# Fitting an antibody Fv to ComFB

Our target is ComFB, a late competence development protein from Burkholderiales. The site we are looking at is made of two helical stretches and a short loop that follows the first of them. Whenever I speak of an effect on binding, or of the structure behind it, I mean something computed, not measured.

Here is the target: MSSEFAGIRNYQERAVFDAVRTWRDHYPLISDDLLPDVACVALNRLPARYIRHEVDLVFYQSEKERLMAERLVASAVGFAFEFVQARTAMRARA

And here is the starting Fv: VH: QVQLVQSGAEVKKPGSSVKVSCKASGGSFLLHFIHWVRQAPGQGLEWIGRIYPYNGKTNYNQKFKGRATITADKSTSTAYMELSSLRSEDTAVYYCARFQRSSLSGFGYWGQGTLVTVSS VL: QIQLTQSPSSLSASVGDRVTITCSASSSSKAFYWYQQKPGKAPKAWIYYTSNLASGVPSRFSGSGSGTDYTLTISSLQPEDFATYYCQQDDKGTATFGGGTKVEIK

Predicted structure:
């Protein structure tokens, strides 16, 4: 979708997508077509950080803030996998 | 609170088999991998394999090529690891372990260990 | 087939020293973990996902790394830090452990 707003993104996306790709093999009930659901759940549990240029965030973020952000992403992704897996397991039992 | 309780120590002769049990309590058994890790005296940790009790899916360290068999009994919440064709080099403490998935925190739950001694 | 080279295999240091343990992997991944093990006990999760301290781990411990090279650092060694430390890399839900580093207090 092309527009004057196409360059805006949530900075959290890259970290969440990377973590989802890393952890997917711990959740064998979650098929490839559900990984976007996991990513959405995780992103919706994080404070949004909309940016146009990554360099803006890098200049204003301390090392302590970076480490805290990584911990929040890990927590959000872990929750998201558990949530989607539980939903999948309930459907399989029905 | 998740607890993993293993069967007691065993003494075995070379060429025989051993089957170690790991009973899980305090959490969901079906939806978490149970892993097996061993440690020979004075040596490091060595991953053997894992099982997903819900569907029985397993993965094994290639080193244990067909000698290790990991199973699970859903009705008793118990995983088993069987190692066949035992040798003296298989003398080790065998652990079951479970990945702590909240915050993706690694192997946070370990059984107490089972010493298996292989000697004539 | 992930291979982990952990070094040193052992070290002796004095209380208050800065201690660094390294682990080199054959493949790149931030799914990288450290465990502390004391004699006669099962390992304890210590550092997860490269840099996060497990619950109850003192702040003198830190983890870092990128690509294939990872470190565990103790900023000021204490007597209770006597233990063996293992790195572990996750490979698609399976595990590879480093050879371990035994830390002895002088």
């Amino acid at each position: 979708m092309s527009s004057e707003f196409a360059g805006i993104r949530n900075y959290q996306e890259r970290a969440v997508f990377d973590a989802v790709r890393t952890w997917r093999d711990h959740y064998p009930l979650i098929s490839d077509d559900l990984l976007p659901d996991v990513a959405c759940v995780a992103l919706n549990r994080l404070p949004a950080r909309y940016i146009r240029h990554e360099v803006d965030l890098v200049f204003y973020q301390s090392e302590k803030e970076r480490l805290m952000a990584e911990r929040l992403v890990a927590s959000a992704v872990g929750f998201a996998f558990e949530f989607v897996q539980a939903r999948t397991a309930m459907r399989a039992r029905a | 609170q998740v607890q993993l309780v293993q069967s007691g120590a065993e003494v075995k002769k070379p060429g025989s088999s051993v089957k170690v049990s790991c009973k899980a309590s305090g959490g969901s058994f079906l939806l978490h991998f149970i892993h097996w890790v061993r440690q020979a005296p004075g040596q490091g940790l060595e991953w053997i394999g894992r099982i997903y009790p819900y569907n029985g899916k397993t993965n094994y360290n290639q080193k244990f090529k067909g000698r290790a068999t990991i199973t699970a009994d859903k009705s008793t919440s118990t995983a088993y690891m069987e190692l066949s064709s035992l040798r003296s080099e298989d003398t080790a403490v065998y652990y079951c372990a479970r990945f702590q998935r909240s915050s993706l925190s690694g192997f946070g739950y370990w059984g107490q260990g089972t010493l298996v001694t292989v000697s004539s | 087939q992930i291979q982990l080279t952990q070094s040193p295999s052992s070290l002796s240091a004095s209380v208050g020293d800065r201690v660094t343990i390294t682990c080199s992997a054959s493949s790149s991944s931030k799914a990288f973990y450290w465990y502390q093990q004391k004699p006669g006990k099962a390992p304890k999760a210590w550092i997860y996902y490269t840099s996060n301290l497990a619950s109850g781990v003192p702040s003198r411990f830190s983890g870092s790394g990128s690509g294939t090279d990872y470190t565990l650092t103790i900023s000021s060694l204490q007597p209770e830090d006597f233990a063996t430390y293992y790195c572990q890399q996750d490979d698609k839900g399976t595990a590879t452990f480093g050879g371990g580093t035994k830390v002895e207090i002088k």

I mark every binder residue HC or LC, for heavy or light chain, so an unmarked residue belongs to the target. Numbering runs sequentially along each chain, with no antibody scheme.

At the start, the heavy chain covers the target's loop, Y27, P28 and L29, and reaches G78, E82 and Q85 on the later helix. Both chains meet W23, D25 and H26 on the earlier helix.

## Trial 1: HC Y52R

Applied to this binder, HC Y52R is predicted to be highly detrimental to binding. The tyrosine, in CDR-H2, rests on P28 and L29 and hydrogen-bonds to Q85. With arginine, the binder cannot be placed reliably, so I have no new contacts to describe. Presumably a flexible, charged side chain suits this nonpolar patch poorly. The starting design remains the running best.

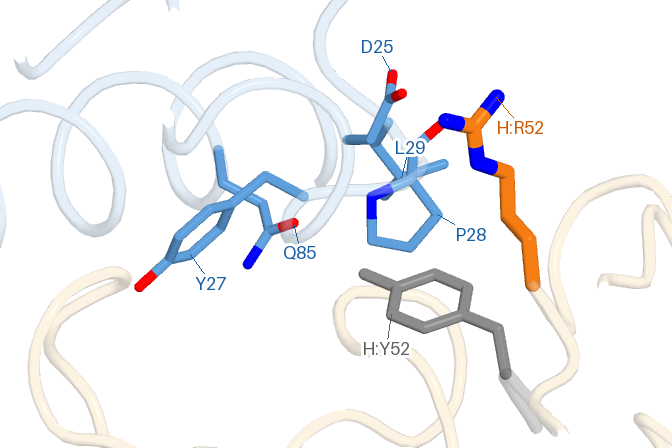
HC Y52R is shown with the old side chain in gray, the new one in orange, and target residues D25, Y27, P28, L29 and Q85 in blue. Throughout, dashed lines are the polar contacts of just the one model drawn; the text follows the consensus of the predictions, so the two can differ.

## Trial 2: LC Y49L

Given LC Y49L, predicted binding stays level. This CDR-L2 tyrosine lies against W23, which leucine only grazes, and HC L31 lets go of Q85 and A89. Those contacts seem dispensable here, but nothing is gained, so the tyrosine stays.

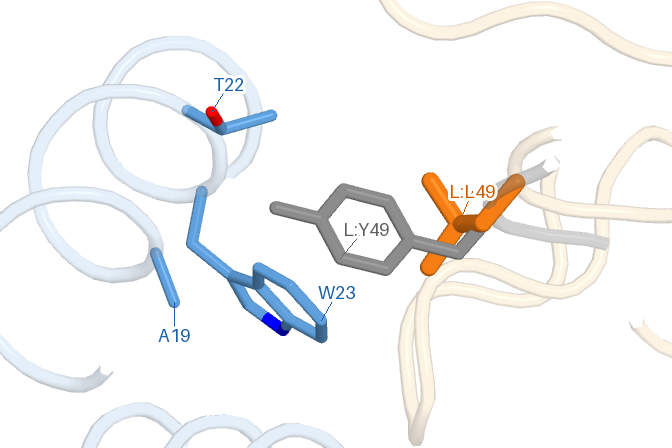
LC Y49L is shown beside A19, T22 and W23.

## Trial 3: HC Y52I

Carrying HC Y52I, the modelled complex appears less stable than the running best. Isoleucine keeps P28 but gives up L29 and the hydrogen bond to Q85. Elsewhere, HC L31 shifts from Q85 and A89 to L29, and the light chain picks up polar contacts with E70 and R71. I suspect that a short, branched side chain is a poor stand-in for a flat ring against proline.

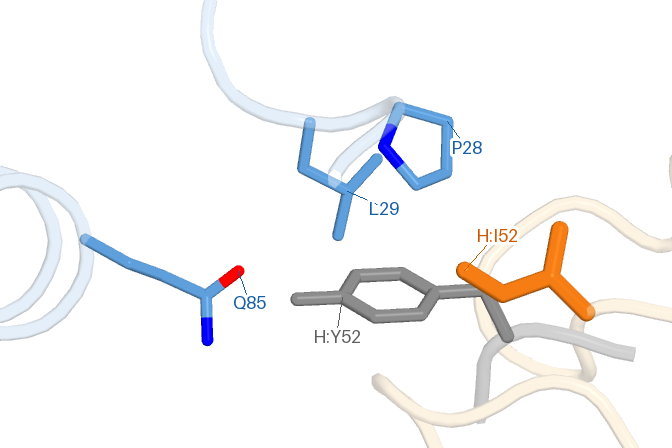
HC Y52I is shown with P28, L29 and Q85.

## Trial 4: HC S103R

The HC S103R variant's predicted affinity is about the same as that of the running best. In CDR-H3, serine just brushes A74, whereas arginine reaches S75, and LC N52 settles against R71. The new charge finds no salt-bridge partner, which may be why it adds little.

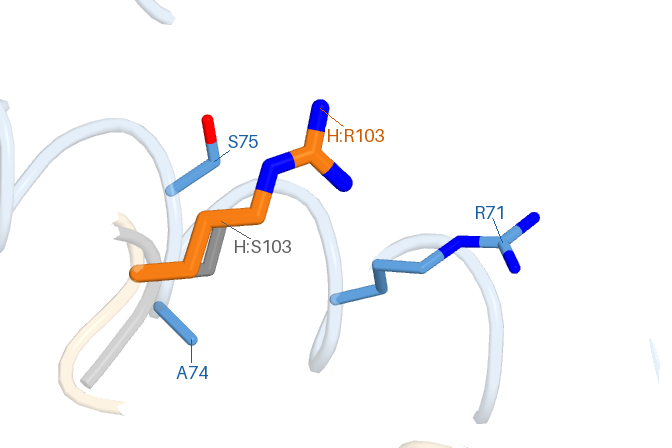
HC S103R is shown near R71, A74 and S75.

## Trial 5: LC D90S

My expectation is that LC D90S leaves binding essentially unchanged. The CDR-L3 aspartate touches and hydrogen-bonds to H26, which serine hardly reaches, and LC K92 comes off D25. Meanwhile HC S103 gains contact with W23 and H26 and a backbone hydrogen bond to Y27, so losses and gains may cancel.

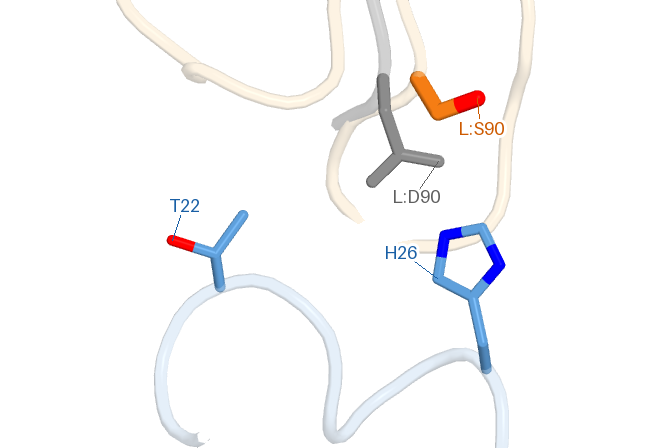
LC D90S is shown with T22 and H26.

## Trial 6: LC N52S

LC N52S is predicted to be neutral for binding. At this stage the CDR-L2 asparagine only skims L67 and R71, and serine skims R71 alone, so there seems little to lose. A salt bridge appears between LC K30 and E70 without evident benefit.

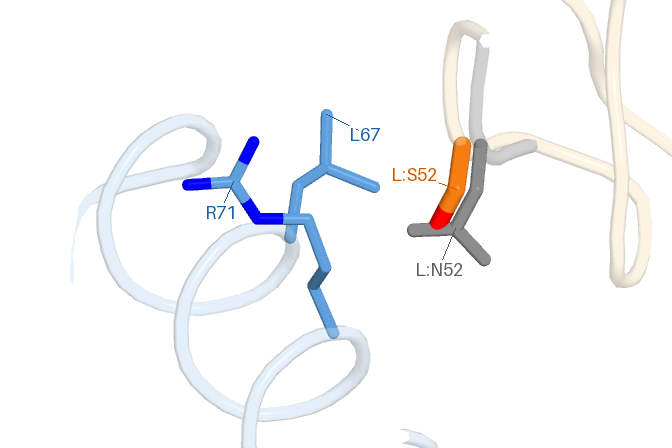
LC N52S is shown beside L67 and R71.

## Trial 7: HC Y52W

With HC Y52W, computed binding holds about level. Tryptophan stays on P28 but loses L29 and Q85, and HC L31 loses Q85 and A89. Notice that isoleucine gives up these same contacts and fares worse. That suggests the aromatic ring itself is what matters. We are still working from the starting design.

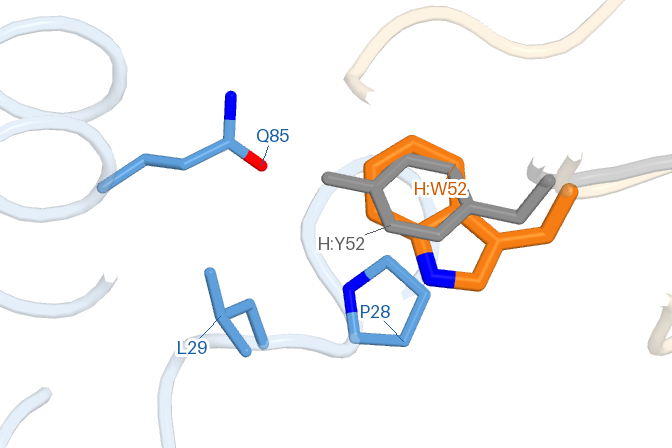
HC Y52W is shown with P28, L29 and Q85.

## Trial 8: HC L104F

Carrying HC L104F, the predicted complex appears more stable than the running best. Leucine, in CDR-H3, sits against W23 and G78. Phenylalanine keeps both and adds Y27 and V77, while LC N52 gains a hydrogen bond to R71. Glycine has no side chain, so G78 plausibly leaves a hollow among hydrophobic neighbors that the larger ring fills better. We carry this substitution forward.

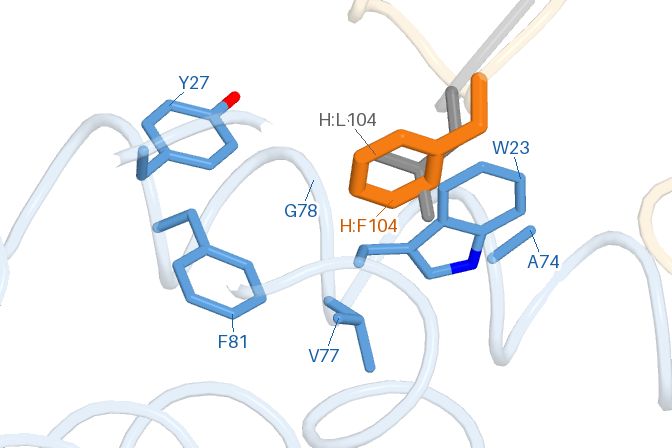
HC L104F is shown among W23, Y27, A74, V77, G78 and F81.

## Trial 9: HC S105T and LC T50I

With HC S105T and LC T50I together, predicted affinity is higher than that of the running best. Neither position, in CDR-H3 and CDR-L2 respectively, holds a lasting contact with the target before or after. The only gain is a hydrogen bond from LC N52 to E70. Direct contacts do not explain the result, and I cannot credit either substitution alone. Both go forward.

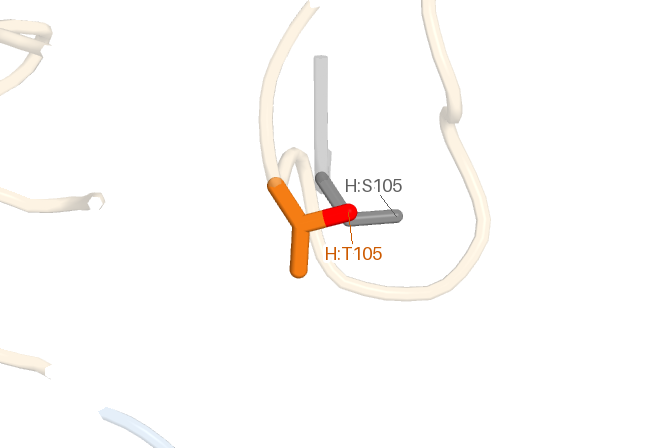
HC S105T is shown, with no target residue close enough to draw.

## Trial 10: LC A31V and LC Y33W

I expect that LC A31V with LC Y33W weakens binding. Both CDR-L1 positions still touch W23, valine adds T22, and LC K30 pairs with D18. However, HC F104 leaves Y27, and hydrogen bonds disappear between HC R50 and the D25 backbone and between LC N52 and E70. Extra bulk around W23 may nudge the binder out of position, though we cannot separate the two substitutions.

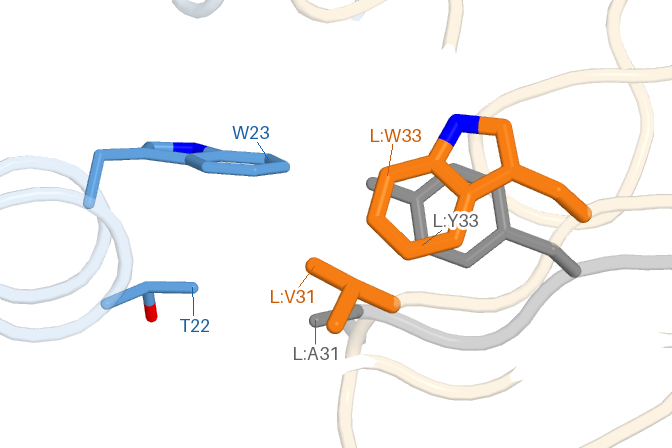
LC A31V and LC Y33W are shown beside T22 and W23.

## Trial 11: LC A31S

Applied to this binder, LC A31S is predicted to be neutral for binding. Alanine rests on W23, while serine only brushes T22 and W23. HC F99 and LC Y33 also come off W23, but HC R101 and HC F104 gain H26, and HC R50 exchanges its hydrogen bond to the D25 backbone for a salt bridge with D25. It looks like an even trade, and alanine stays.

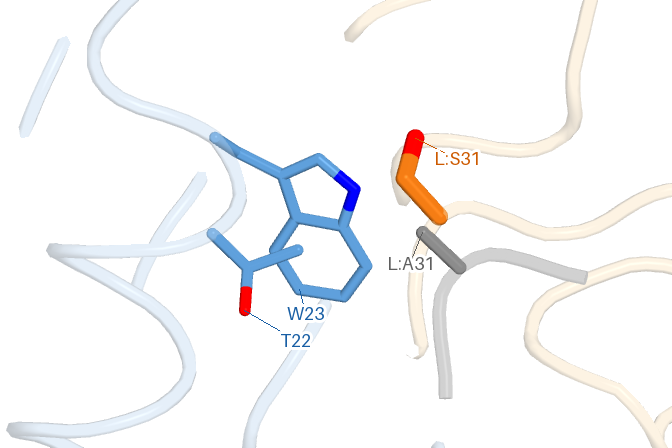
LC A31S is shown with T22 and W23.

## Trial 12: LC K30L

Given LC K30L, predicted binding rises. In the running best, this CDR-L1 lysine forms a salt bridge with E70; leucine instead lies against D18 and W23. HC S103 gains A74 and HC F104 gains F81. At W23, LC Y33 switches from packing to hydrogen bonding, and HC F99 loses contact. An exposed salt bridge competes with water and is often worth little, so covering the tryptophan may be the better bargain. Leucine joins the running best.

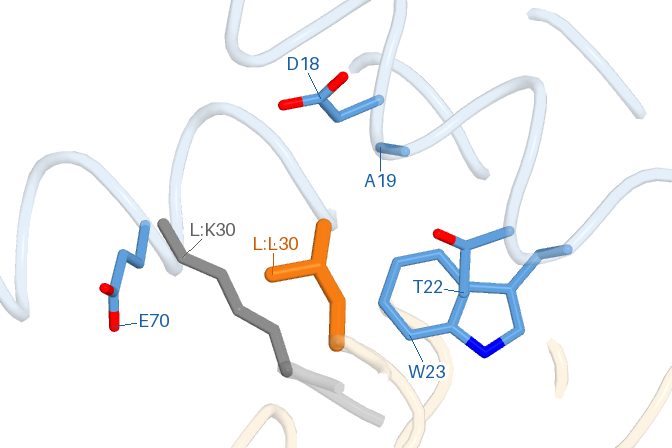
LC K30L is shown with D18, A19, T22, W23 and E70.

## Trial 13: LC Y48E

With LC Y48E, the modelled complex appears far less stable than the running best. This framework tyrosine merely grazes R71, and glutamate makes no lasting contact. Yet HC R101 loses its hold on Y27 and the H26 backbone, even as HC L31 regains Q85 and A89. My inference is that the damage is indirect: the tyrosine may help support CDR-H3.

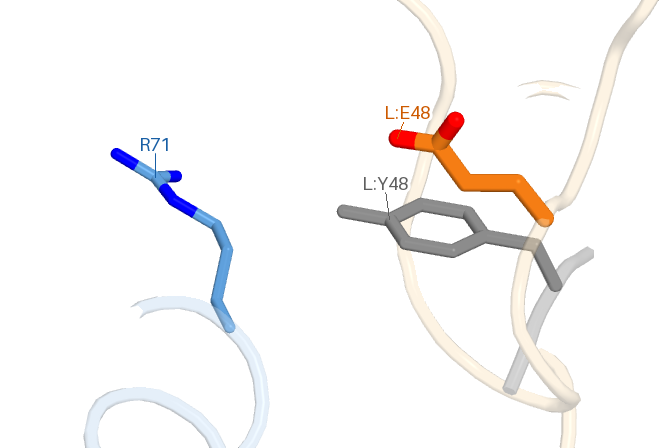
LC Y48E is shown near R71.

## Trial 14: LC K92Y

The LC K92Y variant's computed affinity is much lower than that of the running best. Both side chains lie against D25 from CDR-L3. Farther off, LC L30 loses D18 and W23, and LC Y49 loses A74. The local contact does not explain so large a drop, although removing a positive charge beside an aspartate, or shifting the light chain, could contribute.

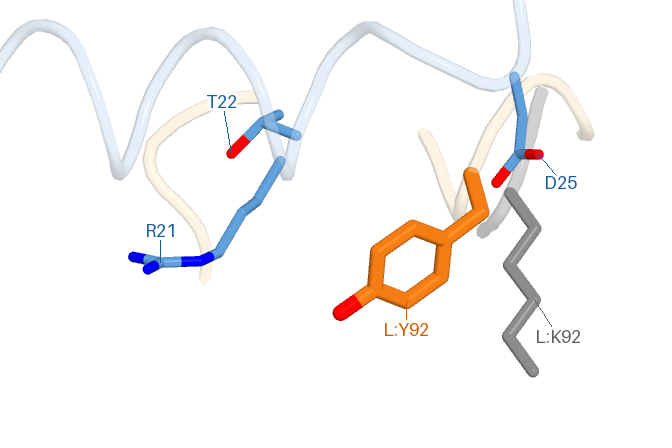
LC K92Y is shown with R21, T22 and D25.

## Trial 15: LC N52D

The prediction is that LC N52D greatly weakens binding. By now the asparagine hydrogen-bonds to both E70 and R71. Aspartate stays against R71 and forms a salt bridge with it, but the bond to E70 goes. HC S103 also loses A74, LC L30 loses D18, and LC Y49 loses E70. An amide can both donate and accept hydrogen bonds, whereas a carboxylate only accepts, and here it probably repels E70.

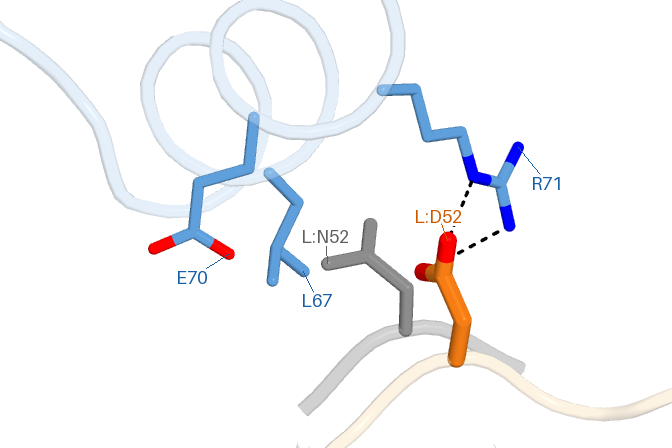
LC N52D is shown with L67, E70 and R71.

## Trial 16: HC Y52F

HC Y52F is predicted to be neutral for binding. Phenylalanine keeps P28 and L29 but has no hydroxyl to offer Q85, and HC F104 picks up A74. This is our cleanest sign that the ring matters more than the hydrogen bond. The running best keeps its tyrosine.

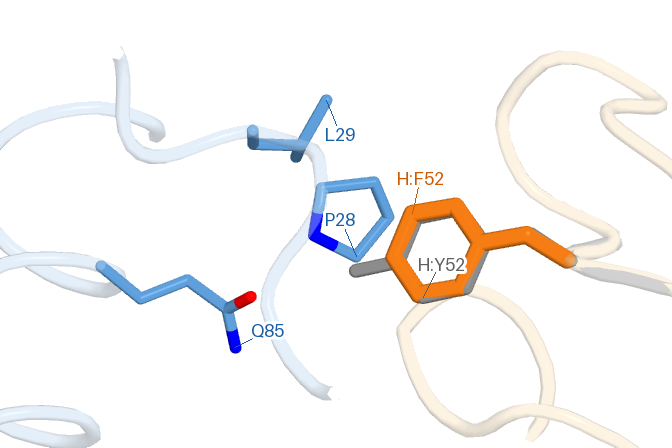
HC Y52F is shown beside P28, L29 and Q85.

## Trial 17: LC A31M and LC N52E

Given LC A31M and LC N52E together, predicted binding drops sharply. Methionine extends beyond W23 to T22 and H26, and glutamate replaces the hydrogen bonds to E70 and R71 with a salt bridge to R71. In CDR-H3, HC R101 loses its hydrogen bond to Y27, HC S103 loses A74, and HC F104 loses V77. Crowding at W23 and an acid near E70 are both plausible causes, but this trial isolates neither.

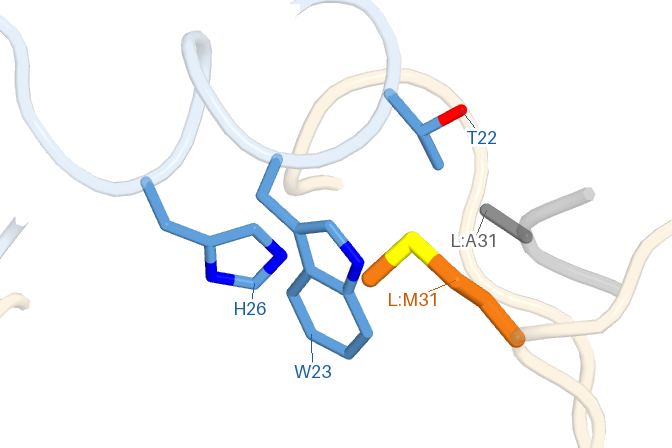
LC A31M is shown with T22, W23 and H26.

## The design with HC L104F, HC S105T, LC K30L and LC T50I

Our overall best carries these four substitutions. It is predicted to bind far better than the starting design, and its interface is modelled with confidence.

Here is its sequence: VH: QVQLVQSGAEVKKPGSSVKVSCKASGGSFLLHFIHWVRQAPGQGLEWIGRIYPYNGKTNYNQKFKGRATITADKSTSTAYMELSSLRSEDTAVYYCARFQRSSFTGFGYWGQGTLVTVSS VL: QIQLTQSPSSLSASVGDRVTITCSASSSSLAFYWYQQKPGKAPKAWIYYISNLASGVPSRFSGSGSGTDYTLTISSLQPEDFATYYCQQDDKGTATFGGGTKVEIK

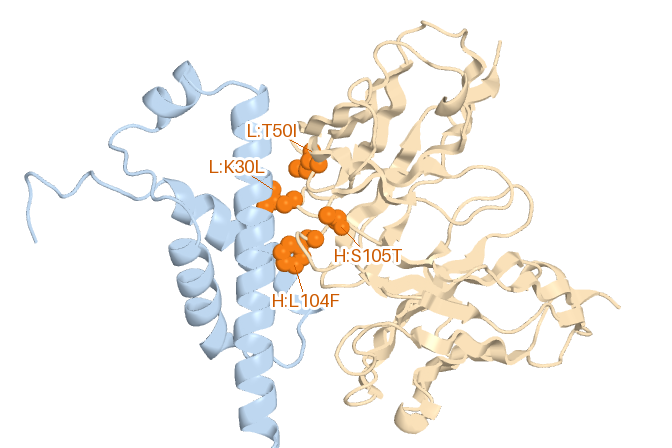
The whole final complex is shown with the target in pale blue, the binder in pale orange, and the side chains that differ from the start as orange spheres.

So what does ComFB want from a binder? The predictions favor well-fitted hydrophobic contact around W23. That means phenylalanine at HC 104, which also reaches Y27, V77, G78 and F81, and leucine at LC 30. At HC 52, against P28, they favor an aromatic ring, with tyrosine, phenylalanine and tryptophan all serving. They also favor HC T105 and LC I50 as a pair, for reasons that remain unclear.

Around that center, the best model keeps polar partners: HC R101 for H26, Y27 and E82, a neutral amide at LC 52 for E70 and R71, and lysine at LC 92 beside D25. A small residue, alanine or serine, suits LC 31.

The predictions argue against arginine or isoleucine at HC 52, an acid at LC 52, tyrosine at LC 92, and glutamate in place of the framework's LC Y48. Extra bulk at LC 31 and LC 33 is suspect too, though that evidence comes only from paired substitutions. In these models, a new contact or salt bridge is no guarantee of progress, so always ask what the rest of the interface gives up for it.